Nanobody design against a Woesearchaeota DUF424 protein

This site on the DUF424 domain-containing protein from Candidatus Woesearchaeota mixes aromatic and aliphatic side chains with charged groups and exposed strand backbone. A nanobody has to cover the greasy parts without stranding the polar ones. The structures and effects described here are computed, not measured, and real binding may differ.

Target sequence: MIVKTHISNDNKLILAICDNGLIGNKYEEGEKQLDLASSFYNGKKMEEEAVIELIEKAHIINAVGKDSVDCCLKAGVVDKNNIGRIKGIPYAYMVGF

Starting nanobody: EVQLVESGGGLVQPGGSLRLSCAASGVTYRILIVGWFRQAPGKGREFVATHMNIAGLRRTNYADSVKGRFTISRDNAGNSVYLQMNSLRAEDTAVYYCLFLSMVRPDSDRVGEYWGQGTQVTVSS

The predicted pose of the binder on its target:
């Protein structure tokens, strides 16, 4: 998975998590848009075990792709009933304030 | 440098309506999340509504207690967010805070987290 870590000025951890094969691509479906060339997702490759450890510390998570969303489901931070889709690509998020 | 100013609070009877506004001033690169939170006396700050626009995906979420009564909206051309509050109840009495979360520049690992000073909403007969 490609993971970008962002830190707020209040030291909150924000994660962008994306499947390797999706990074850099753009998708449109109806009024939905997904631009994975965005600098928000421009991170580095990380193995699942390390990603789960970061997920436990994060206040905000945005995950795109089957592997990335499954990782969030395994960590228990997203609800399977709140997974969205664009062009068959699953996405999920968590906001913990 | 970045400042958020809430307005539109006040005293209203149960069943009434109010429209809150939050105006951001200052330069931000890309706004990711805007939202409204509230804090009643003696309680913690509670989620009310958020709107996300991340990588082109737009999503809105509401607290269950406000679904169907409150609507968050955003000015696409400007740095303003609104909360339309209908069918107000006594339990909606709180100080309402707006939140902006933004990227500060391209390829930065820093995001700006900005909170307003709050606007009082009082629902009482």
């Amino acid at each position: 998975m490609i993971v970008k870590t962002h830190i707020s000025n209040d030291n909150k951890l924000i994660l962008a998590i994306c499947d390797n094969g999706l990074i850099g691509n753009k998708y449109e479906e109806g009024e939905k848009q997904l631009d994975l060339a965005s600098s928000f997702y421009n991170g580095k490759k990380m193995e699942e075990e390390a990603v789960i450890e970061l997920i436990e510390k994060a206040h905000i998570i945005n995950a795109v792709g089957k592997d990335s969303v499954d990782c969030c489901l395994k960590a228990g931070v997203v609800d399977k009933n709140n997974i969205g889709r664009i062009k068959g690509i699953p996405y999920a998020y968590m906001v913990g304030f | 440098e970045v400042q958020l100013v809430e307005s539109g609070g006040g005293l209203v009877q149960p069943g009434g309506s109010l429209r809150l506004s939050c105006a951001a001033s200052g330069v931000t690169y890309r706004i990711l999340i805007v939202g409204w939170f509230r804090q009643a006396p003696g309680k913690g700050r509670e989620f009310v509504a958020t709107h996300m626009n991340i990588a082109g995906l737009r999503r809105t979420n509401y607290a269950d207690s406000v679904k169907g009564r409150f609507t968050i909206s955003r000015d696409n051309a400007g740095n303003s967010v609104y909360l339309q509050m209908n069918s107000l109840r006594a339990e909606d009495t709180a100080v309402y805070y707006c939140l902006f979360l933004s990227m500060v520049r391209p390829d930065s690992d820093r995001v700006g987290e900005y909170w307003g000073q709050g606007t009082q909403v009082t629902v009482s007969s």

Numbering runs sequentially along each chain, not by an antibody scheme, and every change is in the binder. At the start, the binder's CDR2 lies against target Gln33 to Asp35, Phe40, Tyr91 and Tyr93, while CDR3 runs along target His6 to Asn9.

The first variant makes M103R and V111L in CDR3 and is predicted to bind better. Leu111 keeps valine's backbone hydrogen bonds to target Ile7 and Asn9 and its packing on His6 and Ile14. Arg103, like the methionine, only grazes the area around target Phe40. Binder Ile33 and Phe37 gain packing on target Val95, which may help, but neither change can be credited alone. This becomes the working design.

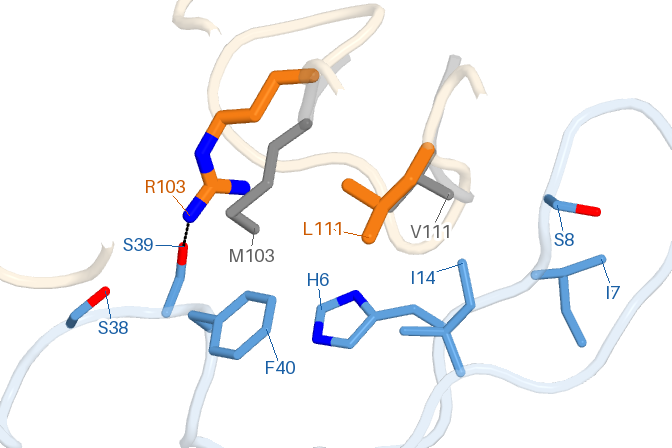
V111L and M103R near target His6, Ile14 and Phe40, with old side chains gray, new ones orange and target residues blue. Each close-up shows one of several predicted models, with close polar atoms joined by dashes; the text counts only contacts that most of the models share.

Applied to this design, R110E with E113L is predicted to be beneficial. Position 110 gives up a hydrogen bond to target Asn11. Leu113 loses glutamate's hydrogen bond to target His59 but packs on that residue and Lys12, keeping the backbone bond to Asn9. A nonpolar side chain may suit the hydrocarbon stem of the lysine while costing less to remove from water. Both changes are carried forward.

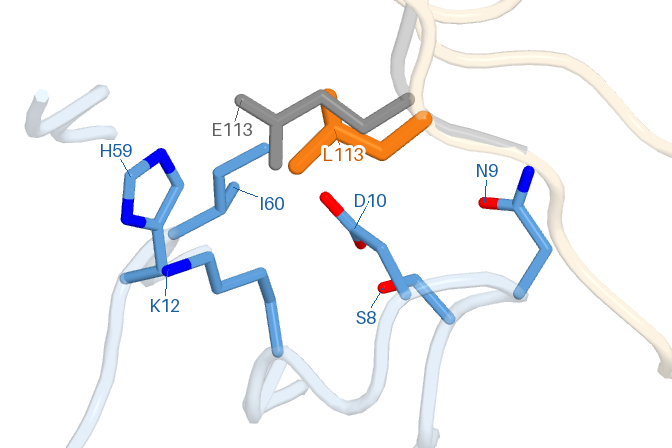
E113L among target Asn9, Lys12 and His59.

Modelling T50F, I54R, L57I and R103I suggests far poorer binding. No reliable pose emerges, so only the old contacts offer clues. Binder Thr50 hydrogen-bonds to target Tyr93 in a way phenylalanine's side chain cannot, and arginine puts a charge where Ile54 lay against target Phe40. The working design stands.

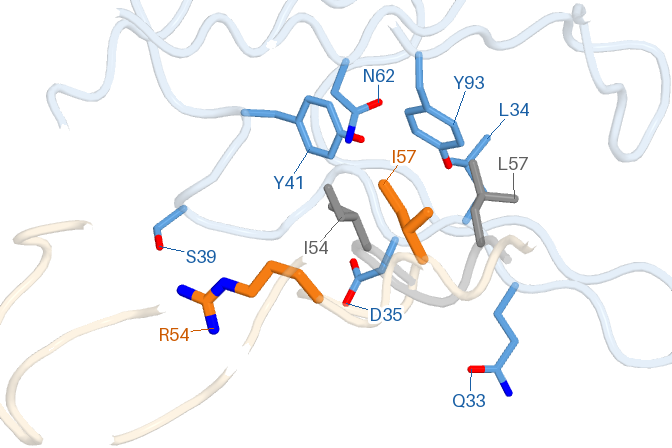
L57I and I54R near target Leu34, Tyr41 and Asn62.

The variant with T50W, R103L, L113I and Y114Q is expected to bind worse. Trp50 still packs on target Tyr93 and Val95 but loses threonine's hydrogen bonds, and binder Ile33 and Phe37 slip off Val95. Ile113 keeps the bond to target Asn9, while positions 103 and 114 touch little. Crowding at position 50 is a plausible cause, and the set is dropped.

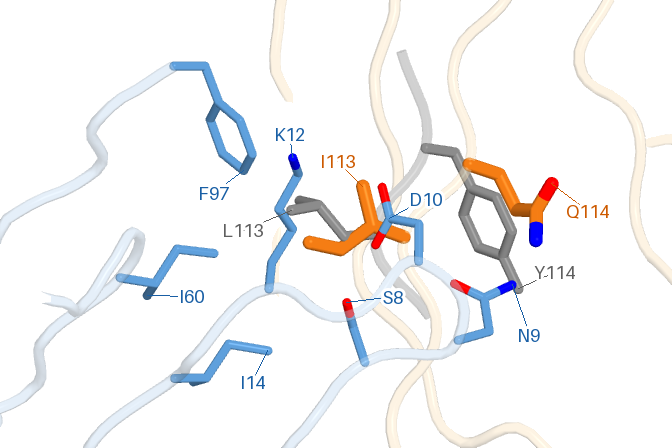
L113I and Y114Q near target Asn9, Lys12 and Phe97.

Together, I54L, A55E, L99S and L113V are predicted to be strongly detrimental. Glu55 gains a hydrogen bond to target Ser38, but loses alanine's backbone bond to Asp35 and brings a like charge close to it. Ser99 gives up leucine's packing on target Val95. Leu54 stays on target Phe40, and Val113 loses Lys12. Repulsion and lost nonpolar contact may both contribute, and nothing is kept.

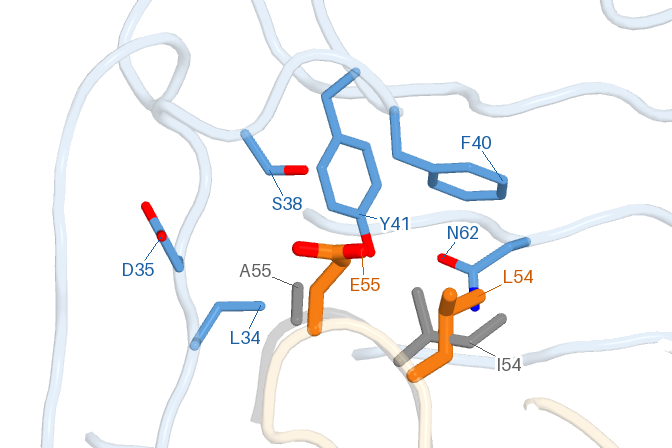
A55E and I54L beside target Asp35, Ser38 and Phe40.

For I54W, L101G, L113W and Y114D, the prediction is much weaker binding, with no dependable placement of the binder. Glycine removes the side chain that packed on target Ile60, and the tryptophans may be too large for the spaces by target Phe40 and Lys12. These changes are set aside.

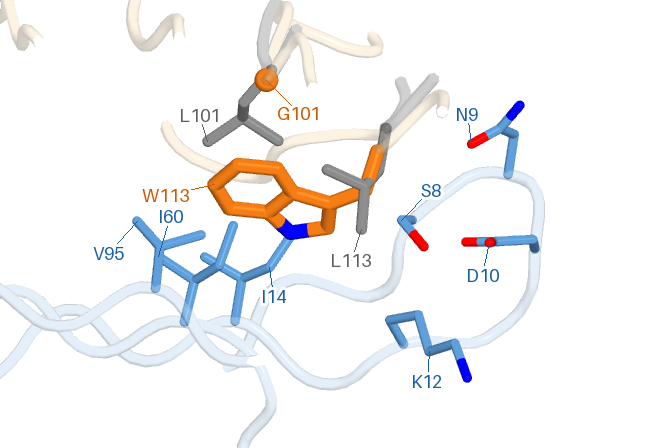
L113W and L101G, laid onto the earlier design's pose, near target Lys12, Ile14 and Ile60.

With I31T and R58G, predicted binding is about the same. Position 31 in CDR1 has no lasting target contact, and position 58 in CDR2 only brushes target Tyr91 as either residue. Both side chains appear dispensable, but the working design stays as it is.

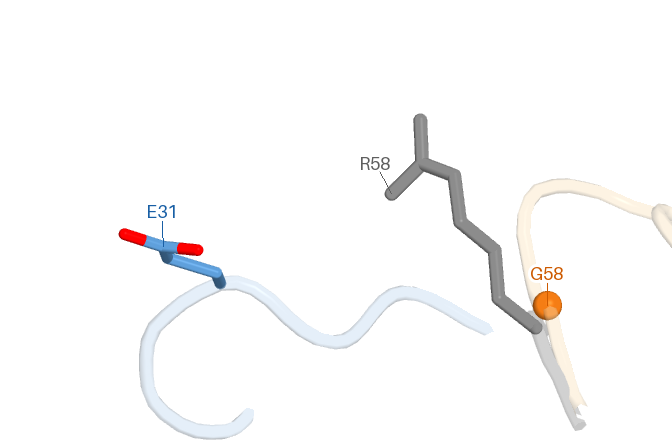
R58G near target Glu31.

Combining I31T, M52F, R58G and L113Y is predicted to be very harmful, and the model finds no convincing complex. Since I31T and R58G were neutral as a pair, suspicion falls on the new aromatics. Rigid rings may fit poorly where Met52 met target Tyr93 or Leu113 met target Lys12 and His59. The variant is discarded.

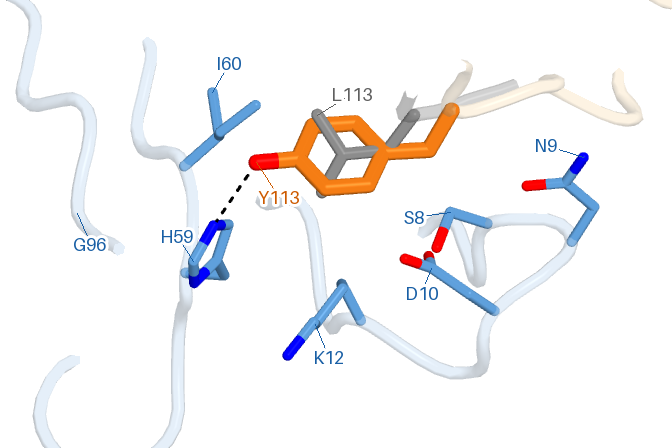
L113Y among target Asn9, Lys12 and His59.

Modelling I33S, M52A, L57W and G112S points to far weaker binding, again without a trustworthy pose. Serine and alanine shrink side chains that covered target Val95 and Tyr93, while tryptophan adds bulk by target Leu34, Ile86 and Tyr91. Gly112 had hardly any contact. The causes cannot be separated, and none of the changes is retained.

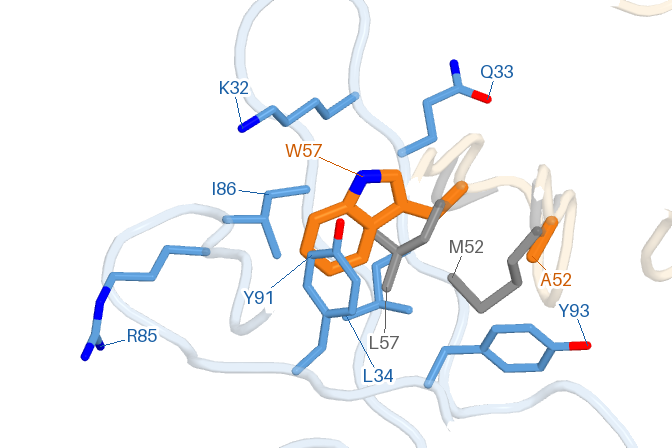
L57W and M52A near target Leu34, Tyr91 and Tyr93.

The I33S and G56A variant is expected to bind worse. Ser33 trades isoleucine's packing on target Val95 for a hydrogen bond to target Tyr93, while binder Thr50 loses its own bonds to that tyrosine. Ala56 adds packing on target Gln33. The new polar contact seems to displace existing ones, and the pair is dropped.

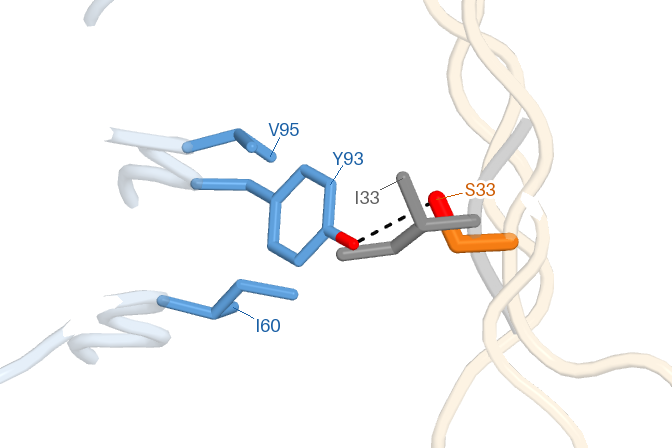
I33S beside target Ile60, Tyr93 and Val95.

In this binder, I54F with L99K is predicted to be strongly unfavorable. Lys99 hydrogen-bonds to target His59 and the backbone of Gly96 and Phe97, but both it and binder Phe37 lose contact with target Val95. Phe54 still meets target Phe40, though binder Leu32 no longer does. The new bonds may not repay placing a charge in a greasy patch. Neither change is kept.

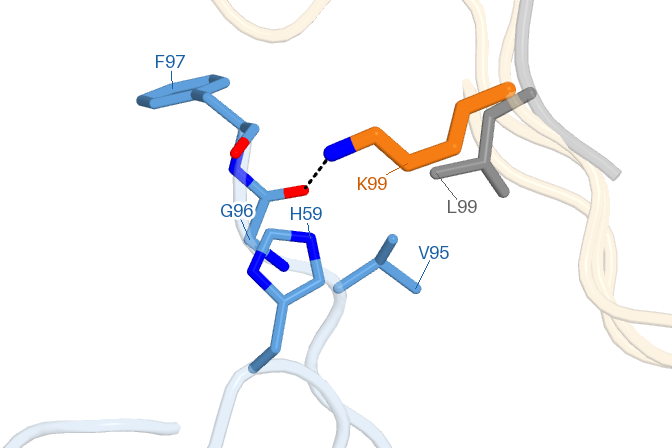
L99K near target His59, Val95, Gly96 and Phe97.

Modelling I54L and R59S suggests poorer binding. Binder Arg59 stretched across target Asn82, Gly84, Tyr91 and Tyr93, whereas serine reaches only Tyr93. Leu54 keeps its contact with target Phe40, but binder Leu32 loses its own. Either the shorter reach or the altered packing could be responsible, and the working design is unchanged.

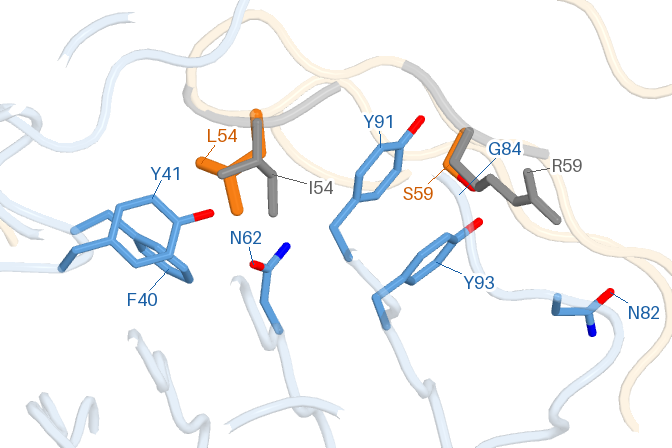
R59S and I54L with target Phe40, Asn82, Tyr91 and Tyr93.

The variant carrying I54V, G56K, L57K and L113K is expected to bind far worse and has no credible pose. Lysine replaces the leucines that packed on target Leu34, Ile86 and Tyr91 and beside target Lys12, so burial of charge and repulsion are both plausible. Little can be inferred about Val54 in this company, and the set is dropped.

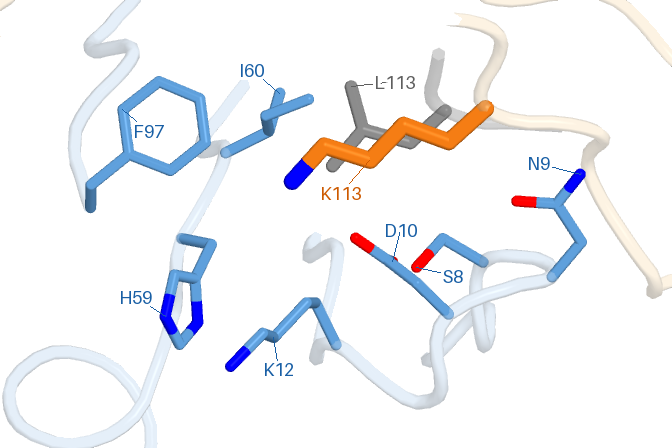
L113K near target Asp10, Lys12 and His59.

The pair I54T and R59V is predicted to be highly detrimental. Val59 packs on target Lys32 and Tyr91 and loses arginine's backbone bond to Tyr93, while Thr54 puts a hydroxyl by target Phe40. New backbone bonds from binder Gly56 and Arg58 to target Asp35 and Gln33 suggest that CDR2 has shifted, apparently at the expense of its hold on Tyr93. Neither change goes forward.

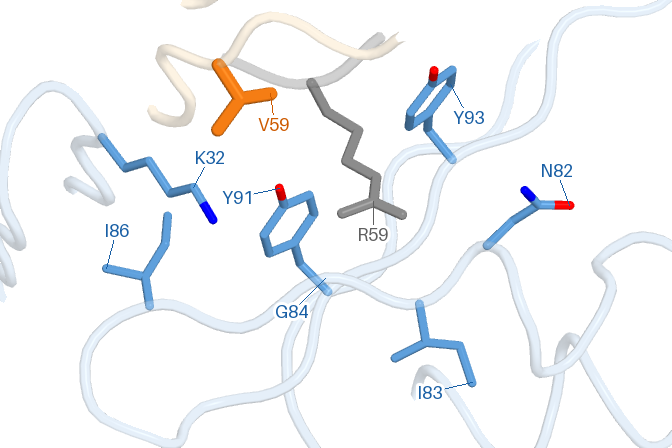
R59V near target Lys32, Tyr91 and Tyr93.

For L57I and D109G, the model suggests weaker binding. Ile57 keeps the backbone bond to target Gln33 but no longer reaches Ile86. Gly109 loses aspartate's salt bridge to target Lys4 and hydrogen bond to Ser39. That polar loss looks the likelier cause, though it is not isolated, and both changes are left behind.

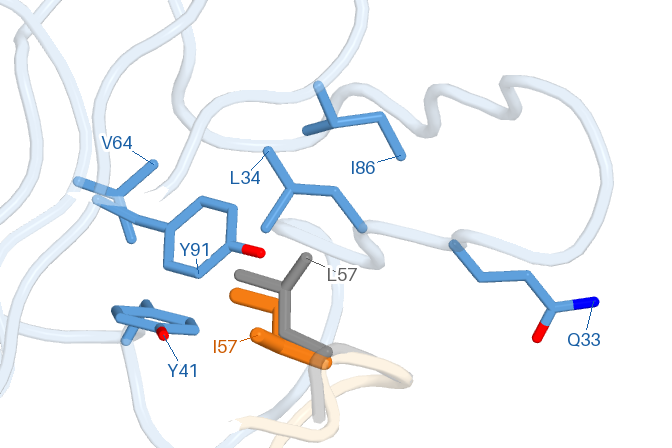
L57I among target Leu34, Ile86 and Tyr91.

With M52A, D109E, L113F and Y114F, predicted binding is worse. Glu109 has the same charge as aspartate, yet only skims target Lys4 and Ser39, suggesting that length matters. Phe113 spreads onto target Ile14, Ile60 and Phe97 but loses the backbone bond to Asn9. Ala52 still touches target Tyr93, and position 114 remains marginal. The working design holds.

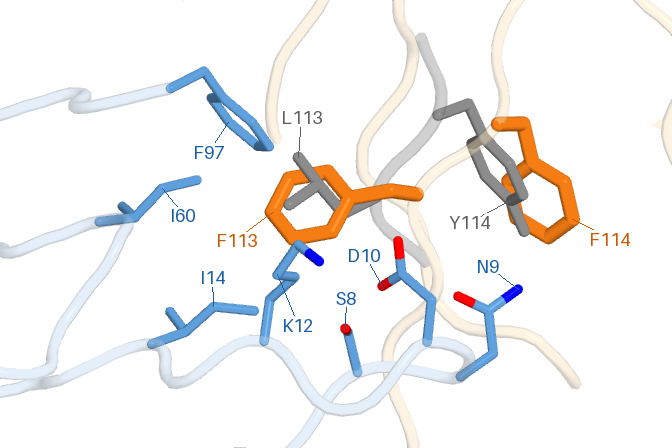
L113F and Y114F near target Asn9, Ile14, Ile60 and Phe97.

Applied together, R30E, I31T, I54V and R58G are predicted to be beneficial. Positions 30 and 31 make no lasting contact, and 58 very little. Val54 keeps isoleucine's packing on target Phe40, and binder Met52 now also reaches target Phe40 and Asn62, perhaps using the freed space. Since I31T and R58G were neutral together, the gain probably involves I54V or R30E, though contacts offer no explanation for the latter. All four enter the working design.

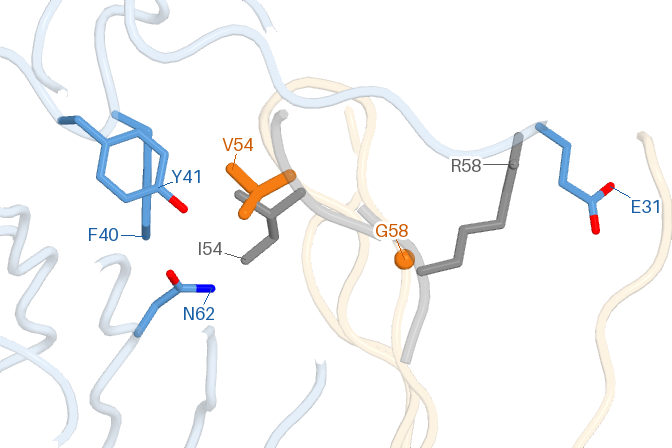
I54V and R58G with target Glu31, Phe40, Tyr41 and Asn62.

Modelling L57W and L99W suggests far poorer binding. Both tryptophans keep the leucines' contacts, with Trp57 adding target Ile86 and Trp99 adding target Ile60 and Val95. However, binder Ile33 and Thr50 come off Val95, and Thr50 loses its backbone bond to target Tyr93. The larger rings may prop open the center of the interface, and the leucines stay.

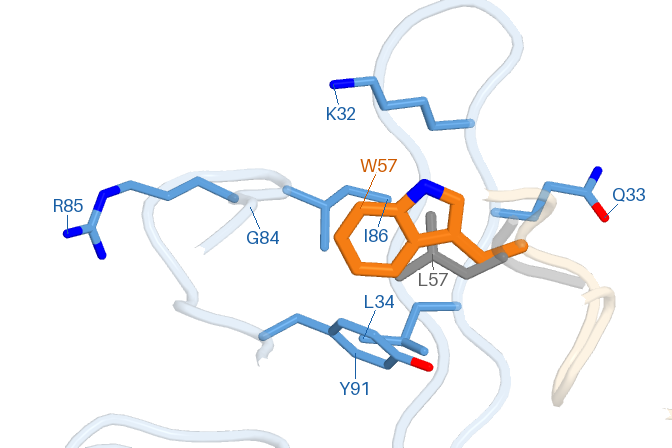
L57W among target Lys32, Leu34, Ile86 and Tyr91.

The best design overall carries R30E, I31T, I54V, R58G, M103R, R110E, V111L and E113L. It is predicted to bind far better than the starting nanobody, with a confidently modelled interface.

Final nanobody: EVQLVESGGGLVQPGGSLRLSCAASGVTYETLIVGWFRQAPGKGREFVATHMNVAGLGRTNYADSVKGRFTISRDNAGNSVYLQMNSLRAEDTAVYYCLFLSRVRPDSDELGLYWGQGTQVTVSS

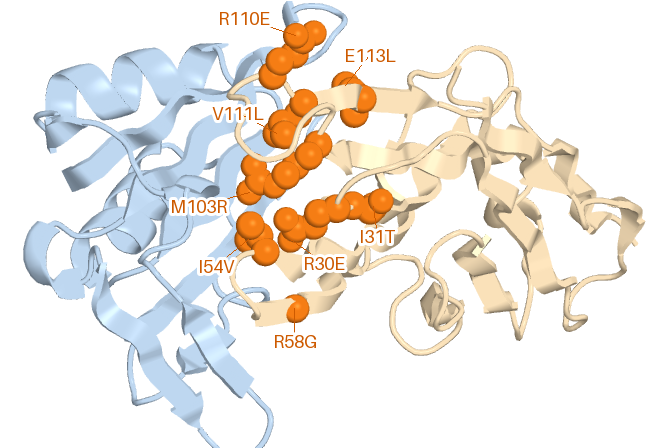
The whole final complex, with the target pale blue, the binder pale orange and side chains that differ from the start as orange spheres.

The predictions favor moderate nonpolar side chains between two stretches of backbone pairing. In CDR2, binder Ala55 and Leu57 bond to target Asp35 and Gln33. In CDR3, binder Asp109, Leu111 and Leu113 bond to target Ile7 and Asn9, with the aspartate also pairing with Lys4 and the leucines covering Ile14 and Lys12. Between these stretches, target Tyr93 is best served by the small polar Thr50, flexible Met52 and long Arg59. Target Val95 and Phe97 suit the nonpolar Ile33, Phe37 and Leu99, and target Phe40 suits Leu32 and a compact aliphatic residue such as Val54.

Because changes came in groups, the warnings are inferences. The predictions argue against larger aromatics at binder positions 50, 52, 54, 57, 99 and 113, lysine in place of the interface leucines, an acid beside target Asp35, and shortening binder Arg59 or replacing Asp109. Added contacts are a poor guide when they come at the cost of the hold on target Tyr93 and Val95.